The target is dTTP/UTP pyrophosphatase from Gammaproteobacteria.

Target sequence: MDFILASASPRRAELLCQLGLSFKIHAADIDETLNTHEKALDYVLRMARTKGQVVSEHYPPEAVVIAADTVVCLEQTIMGKPKNQSDSESMLTQLSSQTHNVHTALVVIYQNDLRHCICSSEVTFRALTPLEIERYWQTGEPIDKAGSYAIQGQAARFIQHLTGSYSGVMGLPLYELDQLLKPVLMAAENK

Starting minibinder sequence: HFDENTPNFLLSPHSKSPAMEEIKKLVRAKDYEGLKEFLRENRDDEEVKMILRILKGVGIDVLNQ

All structures and binding outcomes described here come from computation, and none has been measured.

Q: What happens when the binder takes N5E in helix 1 together with M50L in helix 4?

A: Predicted binding is about the same. The first change turns a neutral amide into an acid, and the second swaps a flexible hydrophobic side chain for a branched one. Neither the starting design nor this candidate can be placed reliably on the target, so there are no contacts to compare. The starting design remains the reference.

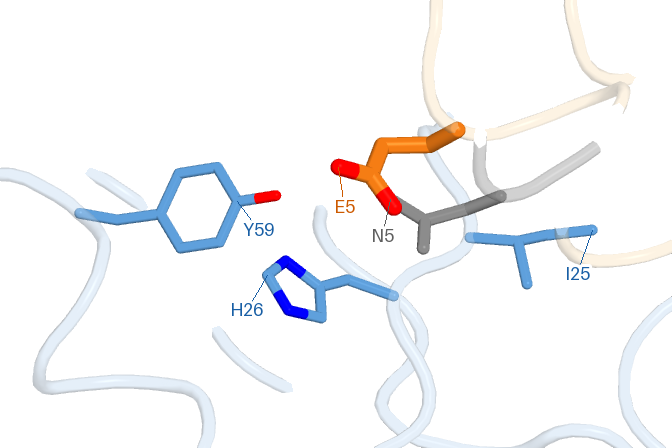
Close-up of N5E with target I25, H26 and Y59, showing the old side chain in gray, the new one in orange and the target's residues in blue. In every panel, a dashed line is a polar contact in that particular model; the text goes by what most predictions agree on, which may be fewer bonds.

Q: What about N5Q, again paired with M50L?

A: Again, predicted binding hardly moves. Glutamine keeps the amide of asparagine and extends its reach by a carbon, but the binder's position stays uncertain. Neither change is kept.

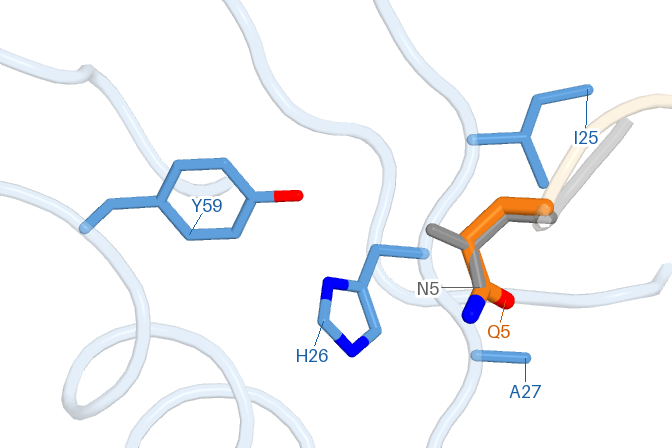
Close-up of N5Q with target I25, H26, A27 and Y59.

Q: How does G57L, in binder helix 4, compare with the reference?

A: Predicted binding is weaker. Leucine adds a bulky hydrophobic side chain where there was none. This spot may have little room, though that is only a guess without a dependable model of the complex. Glycine stays.

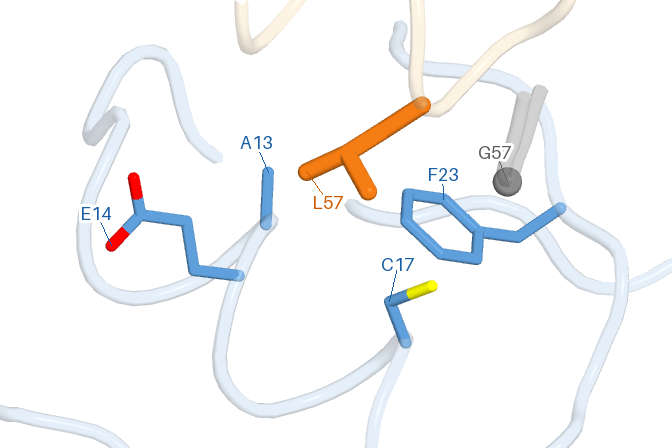
Close-up of G57L with target A13, E14, C17 and F23.

Q: What is the effect of F9Y and S12A, both in binder helix 1?

A: The pair gives weaker predicted binding and is dropped. One change adds a hydroxyl to an aromatic ring, while the other removes the hydroxyl from a serine. The placement is still unresolved, and this candidate cannot tell their effects apart.

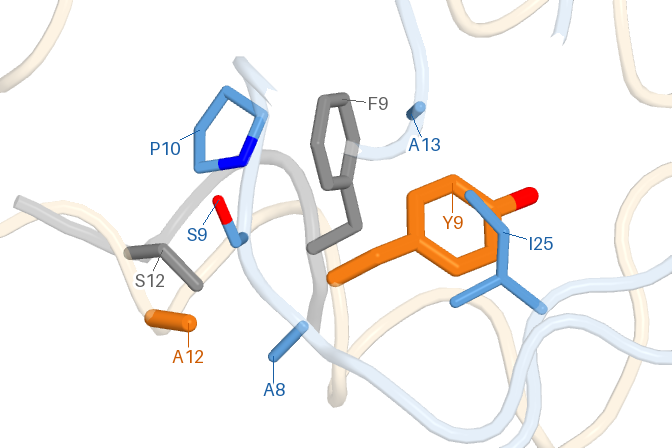
Close-up of F9Y and S12A with target A8, S9, P10, A13 and I25.

Q: What does F9Y do on its own?

A: It too makes predicted binding weaker, so S12A is not needed to account for a loss. Tyrosine's hydroxyl can be costly to bury without a hydrogen-bond partner, which is a possible reason, but no trustworthy contacts are available to check it. The binder keeps F9.

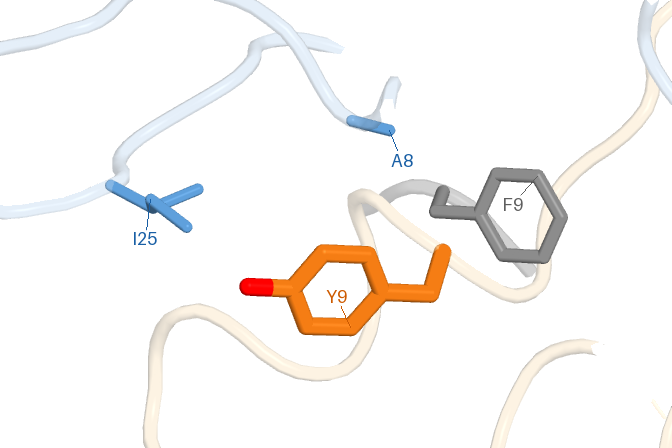
Close-up of F9Y with target A8 and I25, the old binder laid onto the new pose.

Q: How does H14Y, in a loop of the binder, fare?

A: This candidate is predicted to bind more weakly. Tyrosine is larger and more hydrophobic than histidine, but with neither design settling on the target, the cause is unclear. The starting design is still the reference.

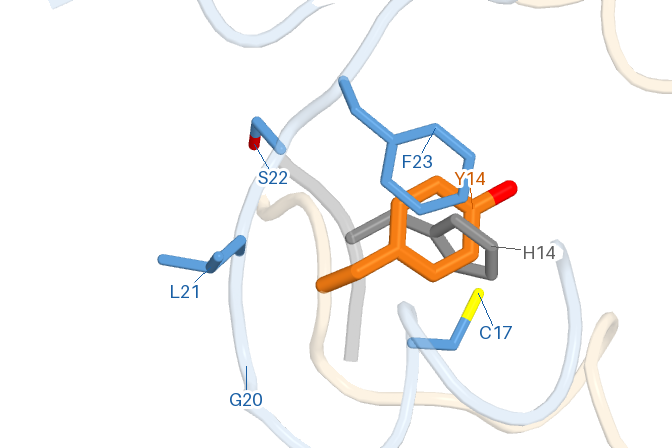
Close-up of H14Y with target C17, G20, L21, S22 and F23, the old binder laid onto the new pose.

Q: What comes of V58L in binder helix 4?

A: Predicted binding is essentially unchanged. Leucine is larger than valine and generally better suited to a helix, yet the model still finds no convincing arrangement of the two chains. The change is set aside.

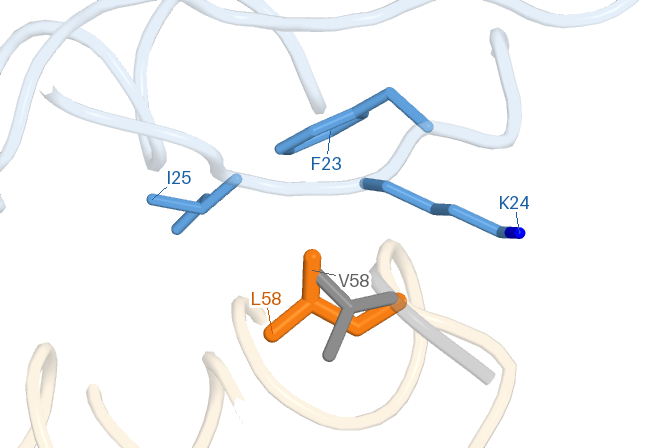
Close-up of V58L with target F23, K24 and I25.

Q: And V58T at the same position?

A: Predicted binding is stronger, and the binder now takes up a well-defined position. Its T58 rests against target F23 and I25. Threonine has nearly the shape of valine, with a hydroxyl in place of one methyl group, so it retains some nonpolar surface to offer these hydrophobic residues. No hydrogen bond from T58 to the target appears, and the contacts do not explain why it outperforms valine. The V58T candidate becomes the reference.

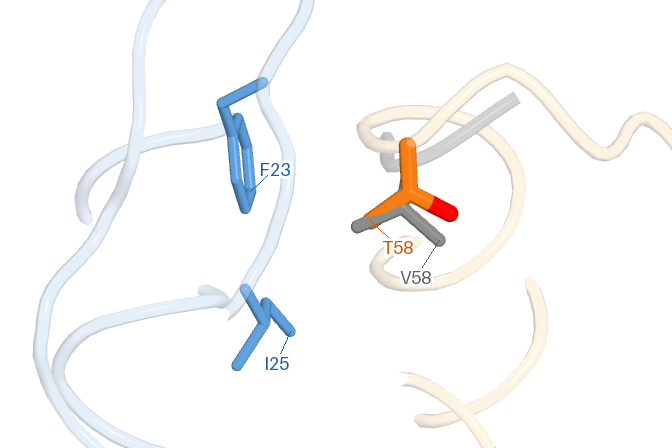
Close-up of V58T with target F23 and I25.

Q: What does R53Y, also in binder helix 4, do to this reference?

A: It leaves predicted binding about level. Binder R53 forms a salt bridge with target E14, whereas the tyrosine lies against target E14 and C17. Binder M50 also loses its contact with that glutamate. The ring's packing seems roughly to repay what is given up. The reference keeps R53.

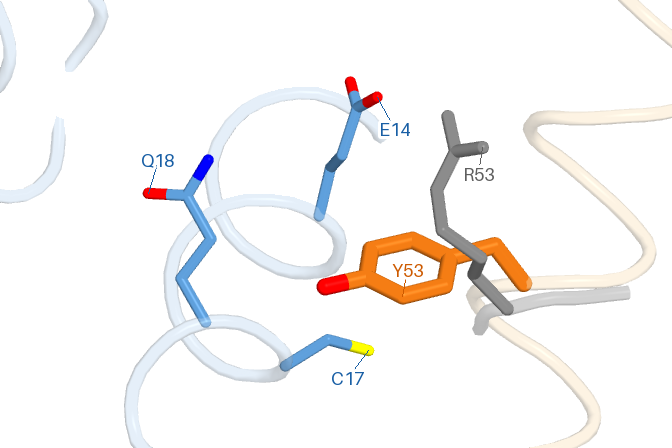
Close-up of R53Y with target E14, C17 and Q18.

Q: What happens with D3K, in a loop near the binder's N-terminus, combined with R53W?

A: Predicted binding is much weaker, and the binder no longer has a reliable placement. In the reference, binder D3 only grazes target K24, and binder R53 pairs with target E14. A lysine at position 3 could repel K24, while tryptophan cannot form the salt bridge and may be too bulky. Either or both could be responsible, and both are discarded.

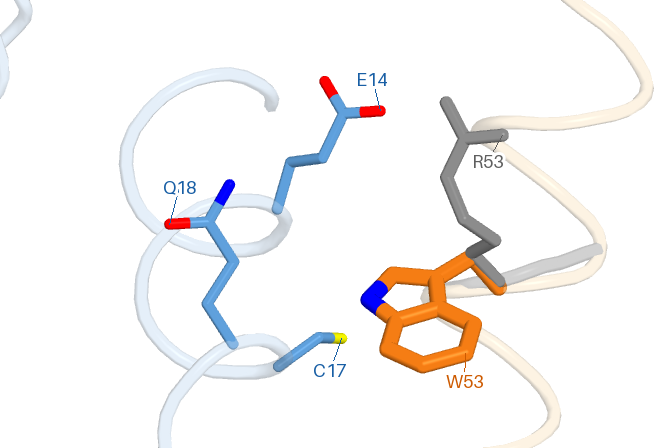
Close-up of R53W with target E14, C17 and Q18, the candidate laid onto the earlier design's pose.

Q: How does the binder respond to D3N with M50W?

A: Here too, predicted binding is far weaker, and the pose becomes uncertain. D3N removes a charge at the fringe of the interface, near target K24. M50W replaces a pliable side chain that fits against target P10 and E14 with a large, rigid double ring. Crowding there is plausible, but neither change is tested alone. The reference stands.

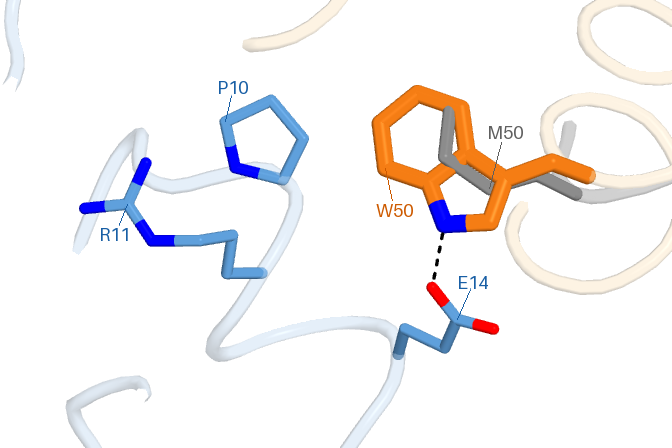
Close-up of M50W with target P10, R11 and E14.

Q: What results from the loop change H14S together with R53Y?

A: The combination gives stronger predicted binding. Binder H14 leans on target P10, while the smaller serine hydrogen-bonds to target K145 instead. Nearby, binder S12 now meets target P10, and binder P13 reaches target I143. As before, Y53 trades the salt bridge for packing on target E14 and C17, and binder M50 loses touch with E14.

R53Y alone makes little difference to the same reference, so the gain probably comes from H14S, by itself or in concert with the tyrosine. A small residue may let the loop settle closer to the target, which would also fit the earlier loss with H14Y. Both changes enter the reference.

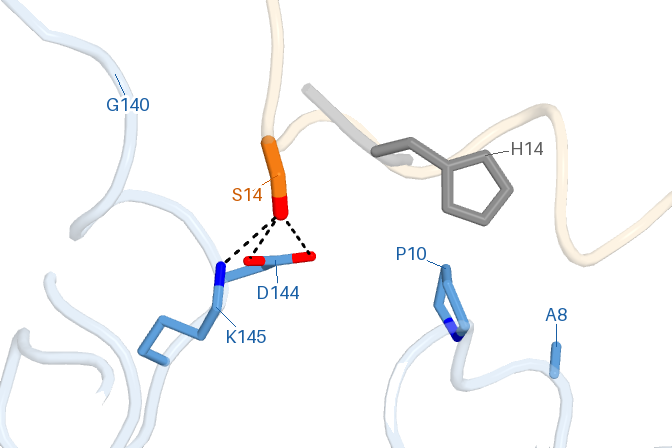
Close-up of H14S with target A8, P10, G140, D144 and K145.

Q: What do Y53F and G57P, both in binder helix 4, do together?

A: Predicted binding becomes much weaker, and the complex loses its defined arrangement. Y53F removes only the hydroxyl from the ring that lies on target E14 and C17. G57P alters a residue whose backbone hydrogen-bonds to the backbone of target F23. Proline restricts the main chain, lacks an amide hydrogen and tends to disrupt helices, making it the likelier cause, although the pair does not prove that. Neither change is carried forward.

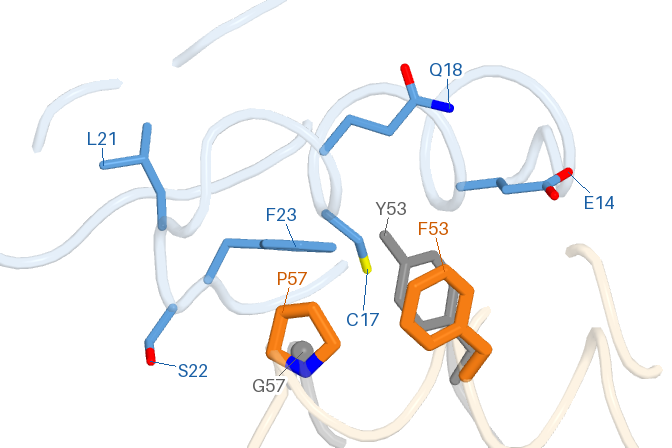
Close-up of Y53F and G57P with target E14, C17, Q18, L21, S22 and F23, the candidate laid onto the earlier design's pose.

Q: How do P7V in binder helix 1 and P13F in the following loop compare with the reference?

A: Together they make predicted binding stronger. Binder position 7 has no lasting contact with the target as either proline or valine. Binder P13 sits against target I143 and D144, whereas F13 lies on target P10, taking over from binder S12. Binder S14 gives up its hydrogen bond to target K145 and rests on target D144, and binder M50 regains target E14.

Aromatic rings often pack well on proline, which may favor F13. Replacing two prolines also frees the binder's backbone, so the credit cannot go to one change. This candidate is the new reference.

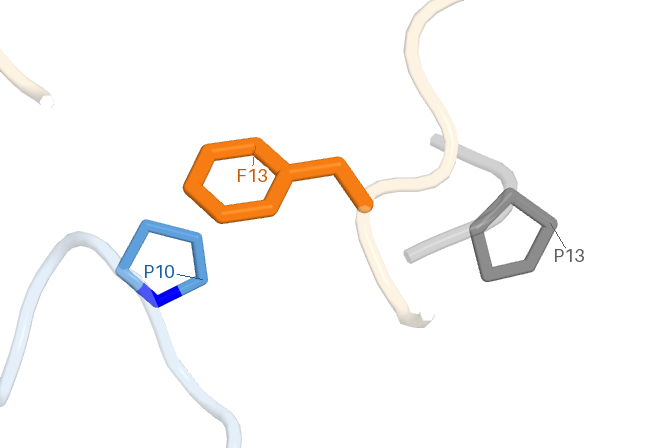
Close-up of P13F with target P10, the old binder laid onto the new pose.

Q: What is the outcome of T6L in binder helix 1?

A: Predicted binding is stronger. Binder T6 makes no consistent contact with the target, and the leucine just brushes target I25. So light a touch hardly explains the gain. Leucine favors helices more than threonine does, so it may also steady this part of the binder. T6L joins the reference.

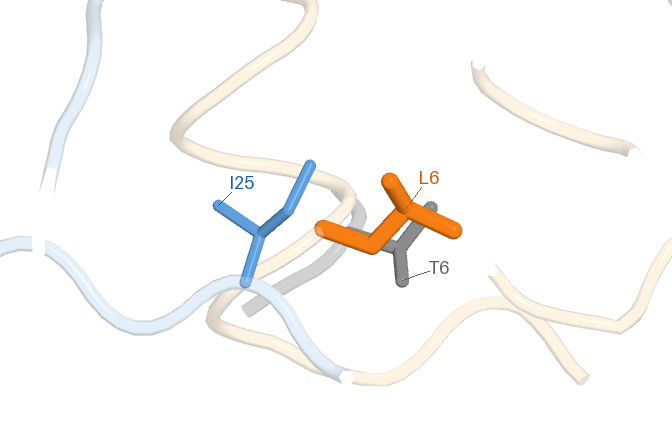
Close-up of T6L with target I25.

Q: What follows from F9L, in the same helix?

A: The candidate is predicted to bind far more weakly. Binder F9 spreads across target A8, S9, P10, A13 and I25. Leucine still reaches A8, P10 and I25 but loses S9 and A13. Elsewhere, binder I54 comes away from target P10, and binder N5 loses its hydrogen bond to target H26.

New contacts do form: binder N5 packs against target I25 and hydrogen-bonds to the backbone of target A27, and binder S14 bonds to target K145 again. They evidently do not compensate. Taken with the F9Y result, this suggests that the patch suits a broad, flat ring with no polar group. F9 is retained.

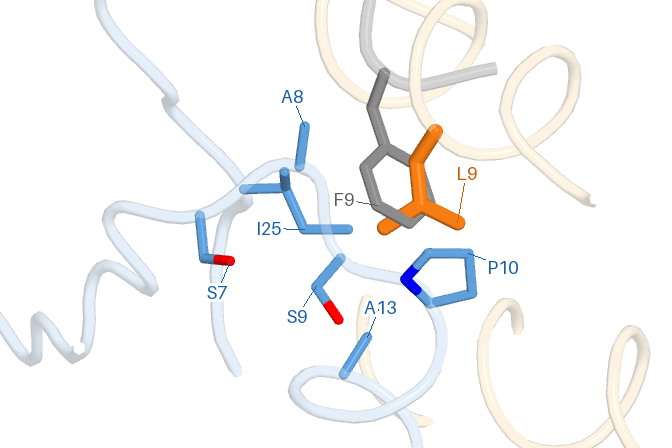
Close-up of F9L with target S7, A8, S9, P10, A13 and I25.

Q: What happens when binder helix 4 carries Y53D and I54L?

A: Predicted binding is much weaker, and the binder can no longer be located with any certainty. Y53D removes the ring from target E14 and C17 and puts a negative charge where it could be repelled by E14. I54L reshapes a side chain that nestles against target P10, A13 and E14. Repulsion is a reasonable inference, since arginine and tyrosine both serve at position 53, but the altered branching at 54 may matter too. Both changes are dropped.

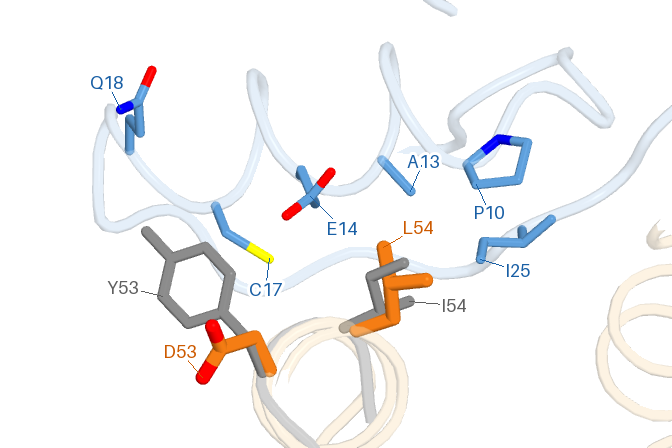
Close-up of I54L and Y53D with target P10, A13, E14, C17, Q18 and I25, the candidate laid onto the earlier design's pose.

Q: What is the effect of Y53R with G57A, in that same helix?

A: Predicted binding stays about where it was. Arginine restores the salt bridge with target E14 in place of the tyrosine's packing. Binder A57 preserves the backbone hydrogen bond to target F23 and adds packing against that residue. Meanwhile, binder I54 loses target P10 and E14, and binder T58 loses F23. The gains and losses appear to cancel, and the reference is unchanged.

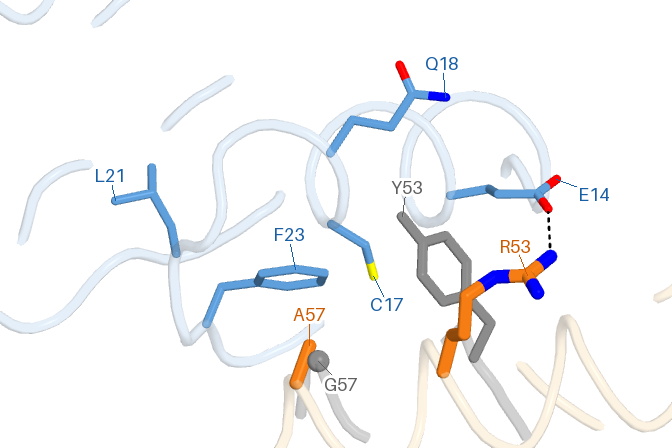
Close-up of G57A and Y53R with target E14, C17, Q18, L21 and F23.

The best design overall carries T6L, P7V, P13F, H14S, R53Y and V58T. Its predicted binding is far stronger than that of the starting design, and its interface is modelled with confidence.

Final sequence: HFDENLVNFLLSFSSKSPAMEEIKKLVRAKDYEGLKEFLRENRDDEEVKMILYILKGTGIDVLNQ

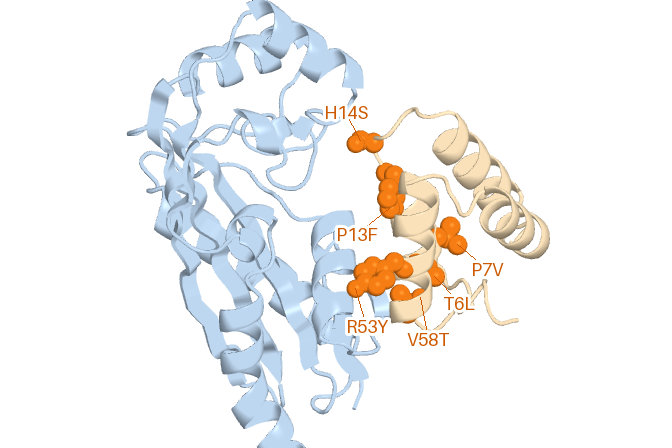
The whole final complex, with the target in pale blue, the binder in pale orange and the side chains that differ from the start as orange spheres.

For this target, the predictions favor a binder that covers the patch around target P10, A13 and I25 with closely fitting nonpolar side chains. Binder F9 is central, with both leucine and tyrosine predicted to bind more weakly. Binder F13, M50 and I54 also gather around target P10, and M50 and I54 extend to target E14. At binder position 53, the predictions accept either a tyrosine lying on target E14 and C17 or an arginine pairing with E14.

Beside target F23, they favor a small residue at binder position 57, glycine or possibly alanine, that preserves the backbone hydrogen bond. Threonine is preferred to valine or leucine at 58, against target F23 and I25. Around the edges, the favored design has a small serine at 14 by target D144, leucine at 6 near target I25, and N5 hydrogen-bonding to target H26.

The predictions argue against leucine at binder position 57 and tyrosine at 14. Proline at 57, aspartate at 53 and tryptophan at 50 or 53 are also best avoided, with the caution that each appears only alongside a second change.